# Side-chain swaps in a minibinder for coenzyme PQQ synthesis D

The binder covers a surface of coenzyme PQQ synthesis D, from Clostridia, that runs from a greasy helical patch, across an exposed strand bearing charged side chains, to a hydrophobic pocket among helices. The binder has 71 residues, and meets this surface mainly through its N-terminal loop and first two helices.

Target sequence: MRKDQNFMLMTPIRNDKISWLIKKDGLIQLKIARKGLLFNILKFFYRDLPENIYRDLDEIGSEVWRLCDGQNTVYDIATKLSNKFGAKVEPLYPRLVTYLKILRQNGLIYFK

Starting binder: QYSIPLKFGMTEEEFKESQKQAALDAAQKYANGEVPVEEVLYYLLDFIENNPDDIEFSAKIISIIIKKQNQ

Here is the predicted structure of the unmutated complex.
């Protein structure tokens, strides 16, 4: 529909409150601070409970993350993924849209 | 360091299933004495925060923890 067409023209931006690093293999790991009442209660009793959630991105997912810099529309990202990965990203548009929506739902990116 | 993959093209259902499998794997290792309970709690909290409506699965993991602690 028209909203889907407008989505391709939107520009995803990494949430700058989310820490991340590039691992030795060049893939990205996200570091997300835990919060909330349940975590705070459990952390009080279990000292070794990690304070952060970690998400390891795959090769294509890492490239999408790097491209979510506020300078690329969804269409631009799709084009760059197709050029870099070819058949590996097929079917490109459904997979990219799904991935970006999961990133947004988890507060990892926003759209301007 | 504990982590759950987030792969390109993964659906919401695939992501939920990945979180479930990570929690189950950790719970099994804990039951076998291979990892500390904090590893199970890490994945359980991750699941609960993302899937608060799936009480049945969360209860399953908690029951494994309780069973181990009673032995």

Every structure here, and every gain, loss or tie in binding, is a computational estimate rather than a measurement. Each mutant carries one swap and is compared with the parent sequence, meaning the best design up to that point.

## I4V

In this binder, I4V is predicted to boost binding. Ile4, in the N-terminal loop, makes a backbone hydrogen bond with the target's Tyr54, whereas the smaller valine only grazes Tyr54, Arg55 and Asp56. Elsewhere, binder Leu6 reaches target Ile102 and binder Asn50 hydrogen-bonds to target Asn106, while binder Ile48 leaves target Leu38. The benefit may therefore come from a change in how the binder sits. Val4 joins the parent sequence.

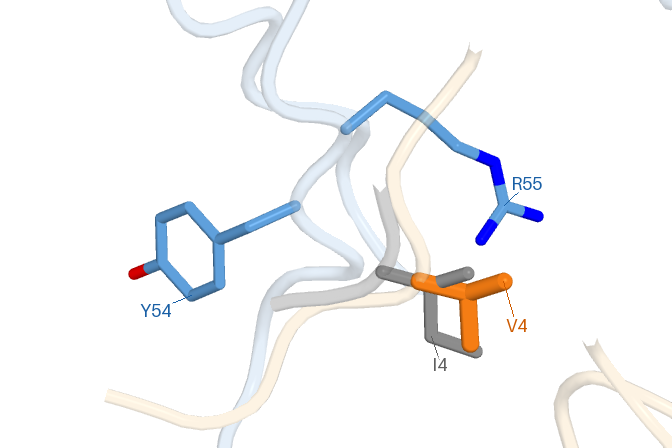
I4V beside target Tyr54 and Arg55, with the old side chain in gray, the new one in orange and target residues in blue. Only one of the repeated predictions is pictured each time, with dashes for its possible hydrogen bonds; the text counts only contacts that most of the models share.

## F8Y

With F8Y, the modelled binder appears to hold the target just as tightly. Loop residue Phe8 fills the target pocket formed by Ile60, Val64, Leu81, Val89, Arg95, Leu96 and Tyr99, and its backbone hydrogen-bonds to Asp58. Tyrosine gives up Val64 and Leu81 but hydrogen-bonds to the backbone of Val89 and Leu92. These bonds plausibly offset the cost of burying a hydroxyl. Phe8 stays.

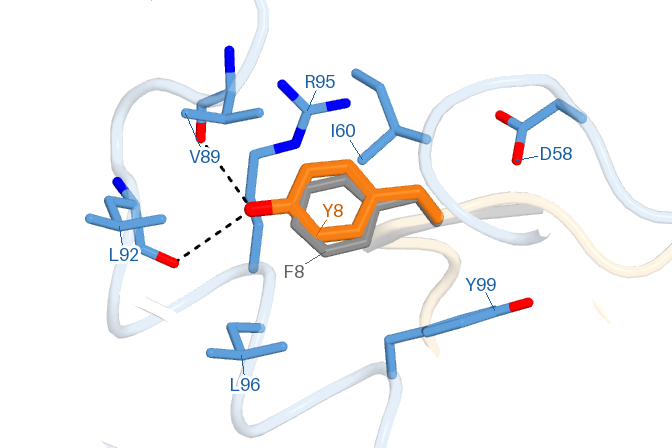
F8Y among target Asp58, Ile60, Val89, Leu92, Arg95, Leu96 and Tyr99.

## V4Q

After V4Q, the binder is expected to bind as before. Glutamine restores the backbone hydrogen bond to target Tyr54 that valine lacks. Isoleucine also makes this bond and fares worse than valine, so the bond alone does not explain the preferences here. The parent sequence keeps Val4.

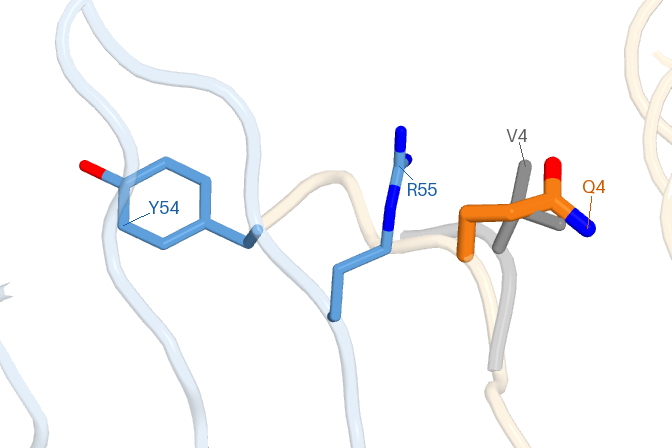
V4Q next to target Tyr54 and Arg55.

## K60Y

Introducing K60Y leaves predicted binding intact. The binder's Lys60 lies in helix 3, and neither it nor tyrosine makes lasting contact with the target. An aromatic ring has little to offer without a partner surface, and the swap is dropped.

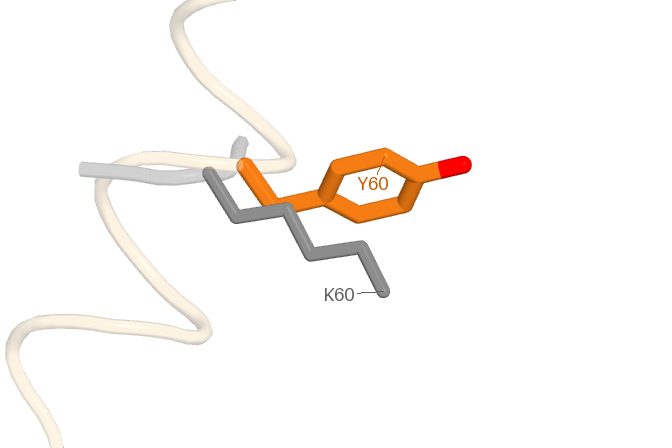
K60Y, with no target residue near enough to be drawn.

## Q69L

With Q69L, computed binding comes out about equal to that of the parent sequence. Gln69, near the end of binder helix 3, brushes target Tyr46, and leucine has no persistent contact at all. So light a touch apparently costs little to lose. Gln69 is retained.

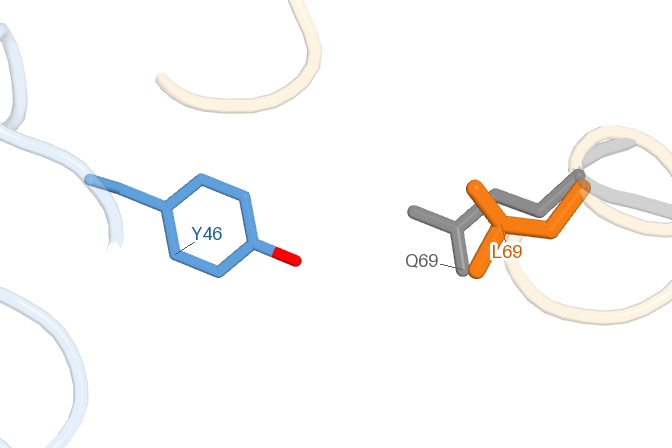
Q69L near target Tyr46.

## F8M

In this binder, F8M reduces predicted binding. Methionine keeps the backbone bond to target Asp58, still meets Ile60, Arg95, Leu96 and Tyr99, and adds Gly61, but it loses Val64, Leu81 and Val89. Since tyrosine is tolerated, the likely lesson is that a broad, rigid ring fills this pocket better than a slim, flexible chain. Phe8 remains.

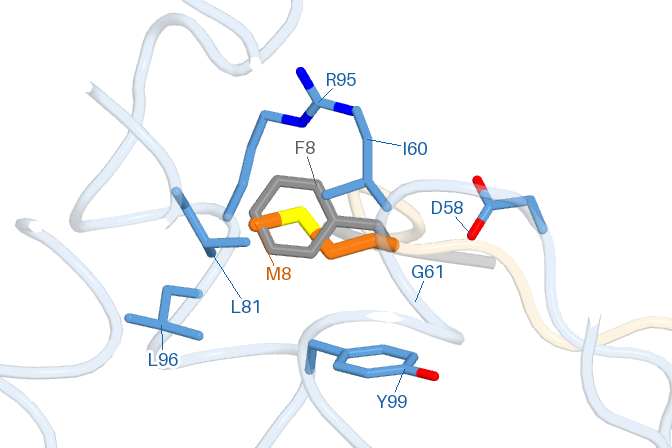
F8M among target Asp58, Ile60, Gly61, Leu81, Arg95, Leu96 and Tyr99.

## Q19K

With Q19K, the binder appears in the model to grip the target more tightly. Gln19, in helix 1, only skims target Arg55. Lysine puts a positive charge near that arginine, which would ordinarily be unfavorable, so the direct contact does not explain the gain. The binder's loop may be responsible: Val4 gains a backbone hydrogen bond to Arg55, Pro5 rests against Asp56, and Leu6 meets Arg55. The parent sequence now carries I4V+Q19K.

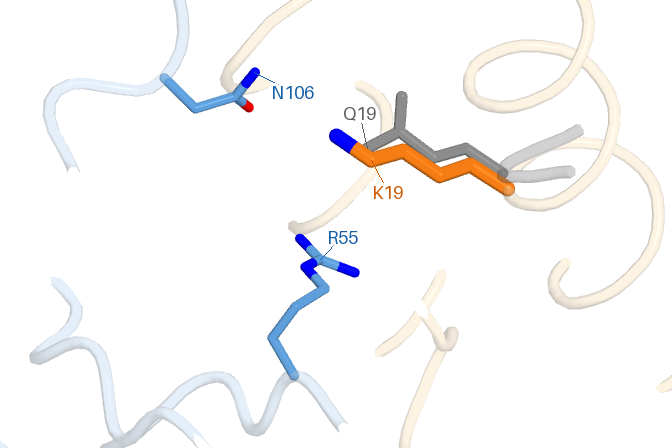
Q19K with target Arg55 and Asn106.

## M10Y

After M10Y, predicted binding is much as before. Methionine and tyrosine at this loop position both make only glancing contact with target Thr98 and Ile102, so the ring finds nothing new to cover. Binder Pro5 and Lys7 lose touch with target Asp56 and Asp58, respectively, at no evident cost. Met10 stays.

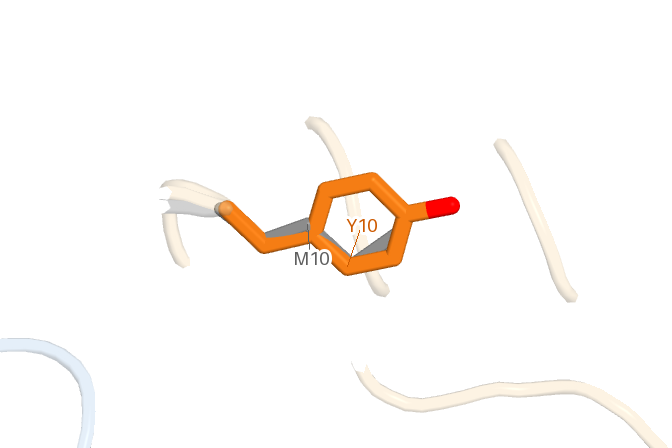
M10Y, with no target residue within drawing range.

## Y42F

Introducing Y42F is expected to lower binding. Tyr42, in binder helix 2, lies against target Arg34, Pro50 and Ile53, and its hydroxyl bonds to the backbone of Tyr54. Phenylalanine preserves the ring contacts and a backbone bond to Arg34, but cannot make the hydroxyl's bond. Binder Ser3 also loses a hydrogen bond to target Asp56, and binder Asp46 parts from Ile53. The hydroxyl probably helps fasten the helix to the target strand, and Tyr42 is kept.

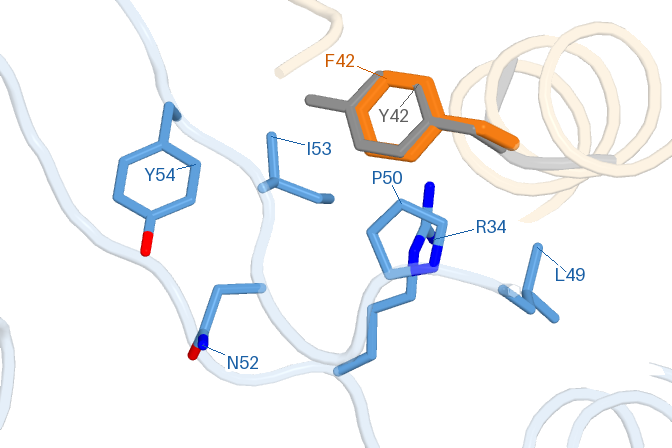
Y42F with target Arg34, Leu49, Pro50, Asn52, Ile53 and Tyr54.

## L45F

With L45F, computed binding comes out weaker than for the parent sequence. Leu45, in binder helix 2, nestles against target Arg34, Leu38, Phe39 and Leu42. Phenylalanine holds on to the leucines but loses Arg34 and Phe39, and a new backbone bond from binder Leu6 to target Tyr99 does not make up the difference. The ring seems a poorer match for the shape of this patch. Leu45 stays.

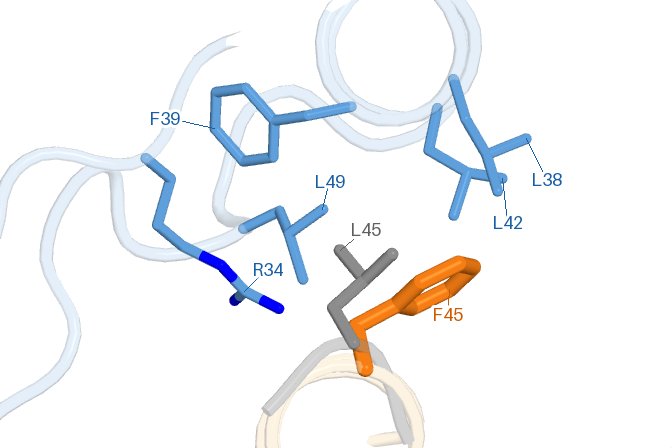
L45F with target Arg34, Leu38, Phe39, Leu42 and Leu49.

## L6V

In this binder, L6V is predicted to weaken binding. Leu6 pairs its backbone with target Asp56 while its side chain touches Arg55, Leu57, Tyr99 and Ile102. Valine keeps the pairing but loses Leu57 and Ile102, and neighboring Lys7 slips away from target Asp58. The shorter side chain probably cannot span the gap to those hydrophobic partners, so Leu6 is retained.

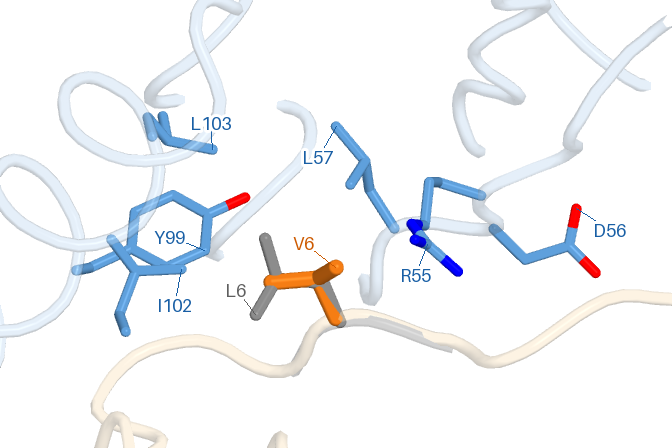
L6V with target Arg55, Asp56, Leu57, Tyr99, Ile102 and Leu103.

## G9E

With G9E, the modelled binder appears to bind just as tightly. The loop's Gly9 hardly meets target Arg95. Glutamate leans against that arginine but also brings its negative charge near target Asp58, and the two effects may cancel. The swap is not adopted.

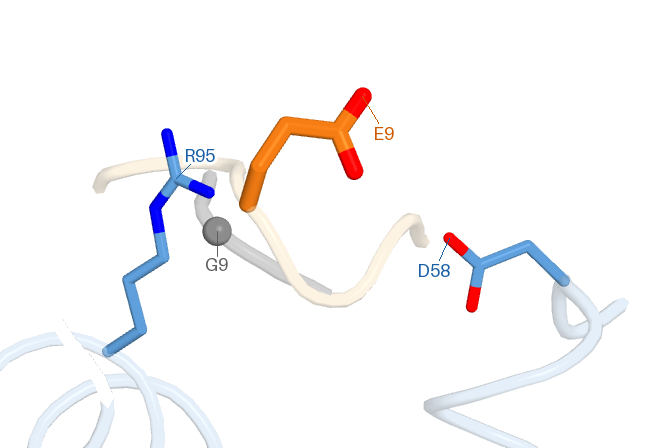
G9E with target Asp58 and Arg95.

## E12P

After E12P, the binder is expected to bind as before. Glu12, at the start of helix 1, touches target Ile102 and hydrogen-bonds to Gln105. Proline keeps the Ile102 contact without the bond, which suggests that the bond contributes little. Proline is also often tolerated in the first turn of a helix. The parent sequence is unchanged.

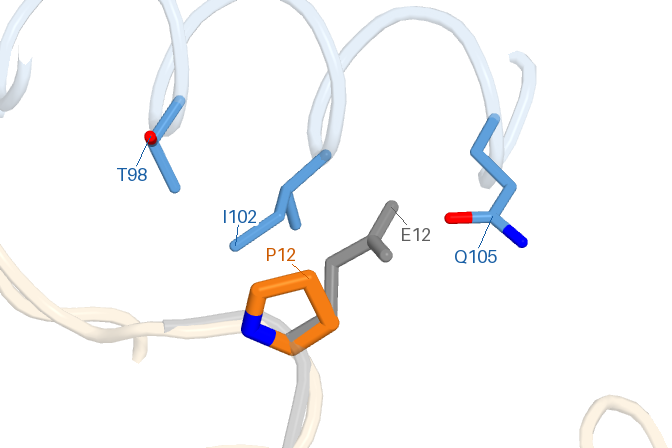
E12P near target Thr98, Ile102 and Gln105.

## L45Y

Introducing L45Y lowers predicted binding. Tyrosine touches the same target residues as leucine, namely Arg34, Leu38, Phe39 and Leu42, so the contacts do not account for the drop. Taken with the phenylalanine mutant, it suggests that aromatic rings sit less comfortably here. Leu45 is kept.

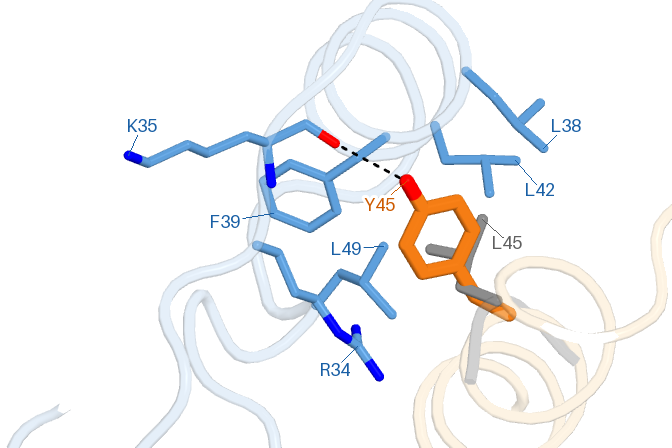
L45Y with target Arg34, Lys35, Leu38, Phe39, Leu42 and Leu49.

## F15E

With F15E, computed binding comes out far weaker than for the parent sequence. Phe15, in binder helix 1, lies against target Arg55 and Ile102. Glutamate forms a salt bridge with Arg55 but abandons Ile102. The binder's loop also rearranges: Val4 and Pro5 gain backbone bonds to the target strand, while Ser3 loses its bond to the Tyr54 backbone and Leu6 leaves Ile102. A charge pair seems a poor substitute for a ring that can cover both the arginine and a hydrophobic neighbor. Phe15 stays.

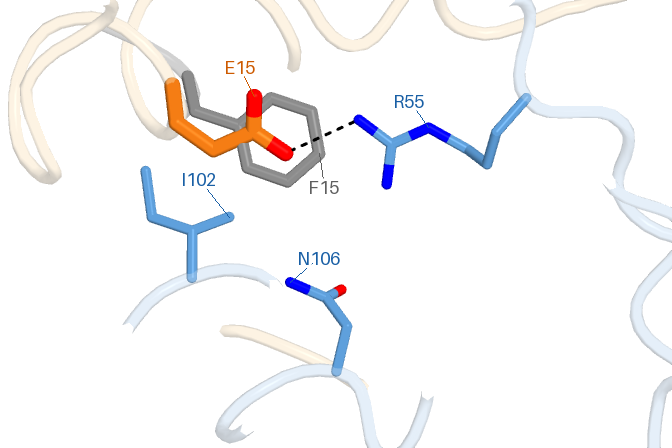
F15E with target Arg55, Ile102 and Asn106.

## D46I

In this binder, D46I sharply reduces predicted binding. Asp46, in helix 2, touches target Ile53 and forms a salt bridge with Arg55. Isoleucine keeps only the Ile53 contact. Binder Phe15 also loses Arg55 and Leu6 loses Ile102, and a new salt bridge from binder Glu49 to target Arg34 does not compensate. Asp46 probably both balances the charge of Arg55 and positions it for Phe15, and it remains in the parent sequence.

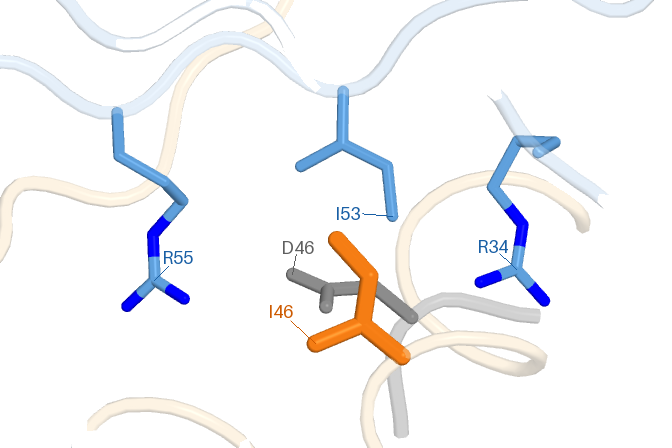
D46I with target Arg34, Ile53 and Arg55.

## E12N

With E12N, the binder appears in the model to bind equally well. Asparagine retains both the contact with target Ile102 and the hydrogen bond to Gln105, though binder Pro5 and Leu6 lose their contacts with Asp56 and Arg55, respectively. Together with the proline mutant, this suggests that position 12 needs neither the charge nor the bond. Glu12 stays.

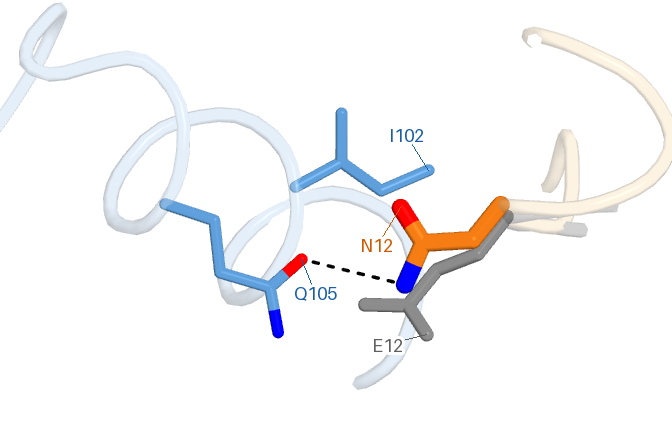
E12N with target Ile102 and Gln105.

## L45I

After L45I, the binder is predicted to bind more loosely. Isoleucine keeps all of leucine's target partners and adds Leu49. In the binder's loop, Leu6 gains a backbone bond to target Tyr99, but Val4 and Leu6 lose contacts with Arg55, and Pro5 leaves Asp56. The local contacts offer no clear explanation, although isoleucine's branch next to the backbone may suit the helix less well. With both rings also falling short, leucine's particular shape seems to matter, and it is retained.

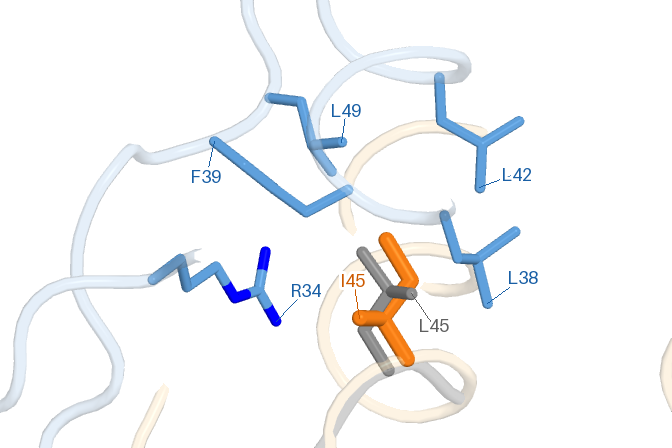
L45I with target Arg34, Leu38, Phe39, Leu42 and Leu49.

## The resulting binder

The best design overall is I4V+Q19K. It is predicted to bind better than the starting binder, and its interface is modelled with confidence.

Final sequence: QYSVPLKFGMTEEEFKESKKQAALDAAQKYANGEVPVEEVLYYLLDFIENNPDDIEFSAKIISIIIKKQNQ

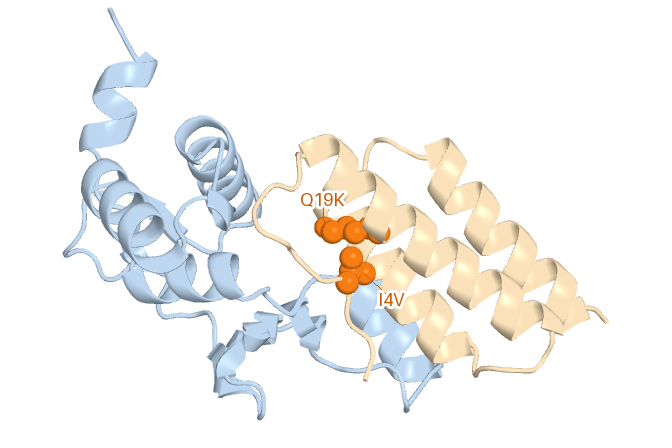
The final complex, with the target in pale blue, the binder in pale orange and the side chains changed by I4V+Q19K as orange spheres.

## What this target wants from a binder

The predictions favor a binder that engages target Arg55 with both an acid and a ring: Asp46 supplies the salt bridge, and Phe15 covers Arg55 and Ile102. Making the first hydrophobic or the second acidic brings the largest predicted losses.

In the binder's loop, they favor an aromatic residue at position 8, either phenylalanine or tyrosine, and a leucine at position 6, long enough to reach target Leu57 and Ile102. In helix 2, they favor tyrosine at 42, for its bond to the target's Tyr54 backbone, and leucine at 45. The swaps to avoid there are methionine at 8, valine at 6, phenylalanine at 42, and aromatics or isoleucine at 45.

At the margins, valine is preferred to isoleucine at binder position 4, with glutamine doing about as well as valine, and lysine is preferred to glutamine at 19. Both gains may be indirect. Binder positions 9, 10, 12, 60 and 69 accept the swaps tried without a predicted benefit.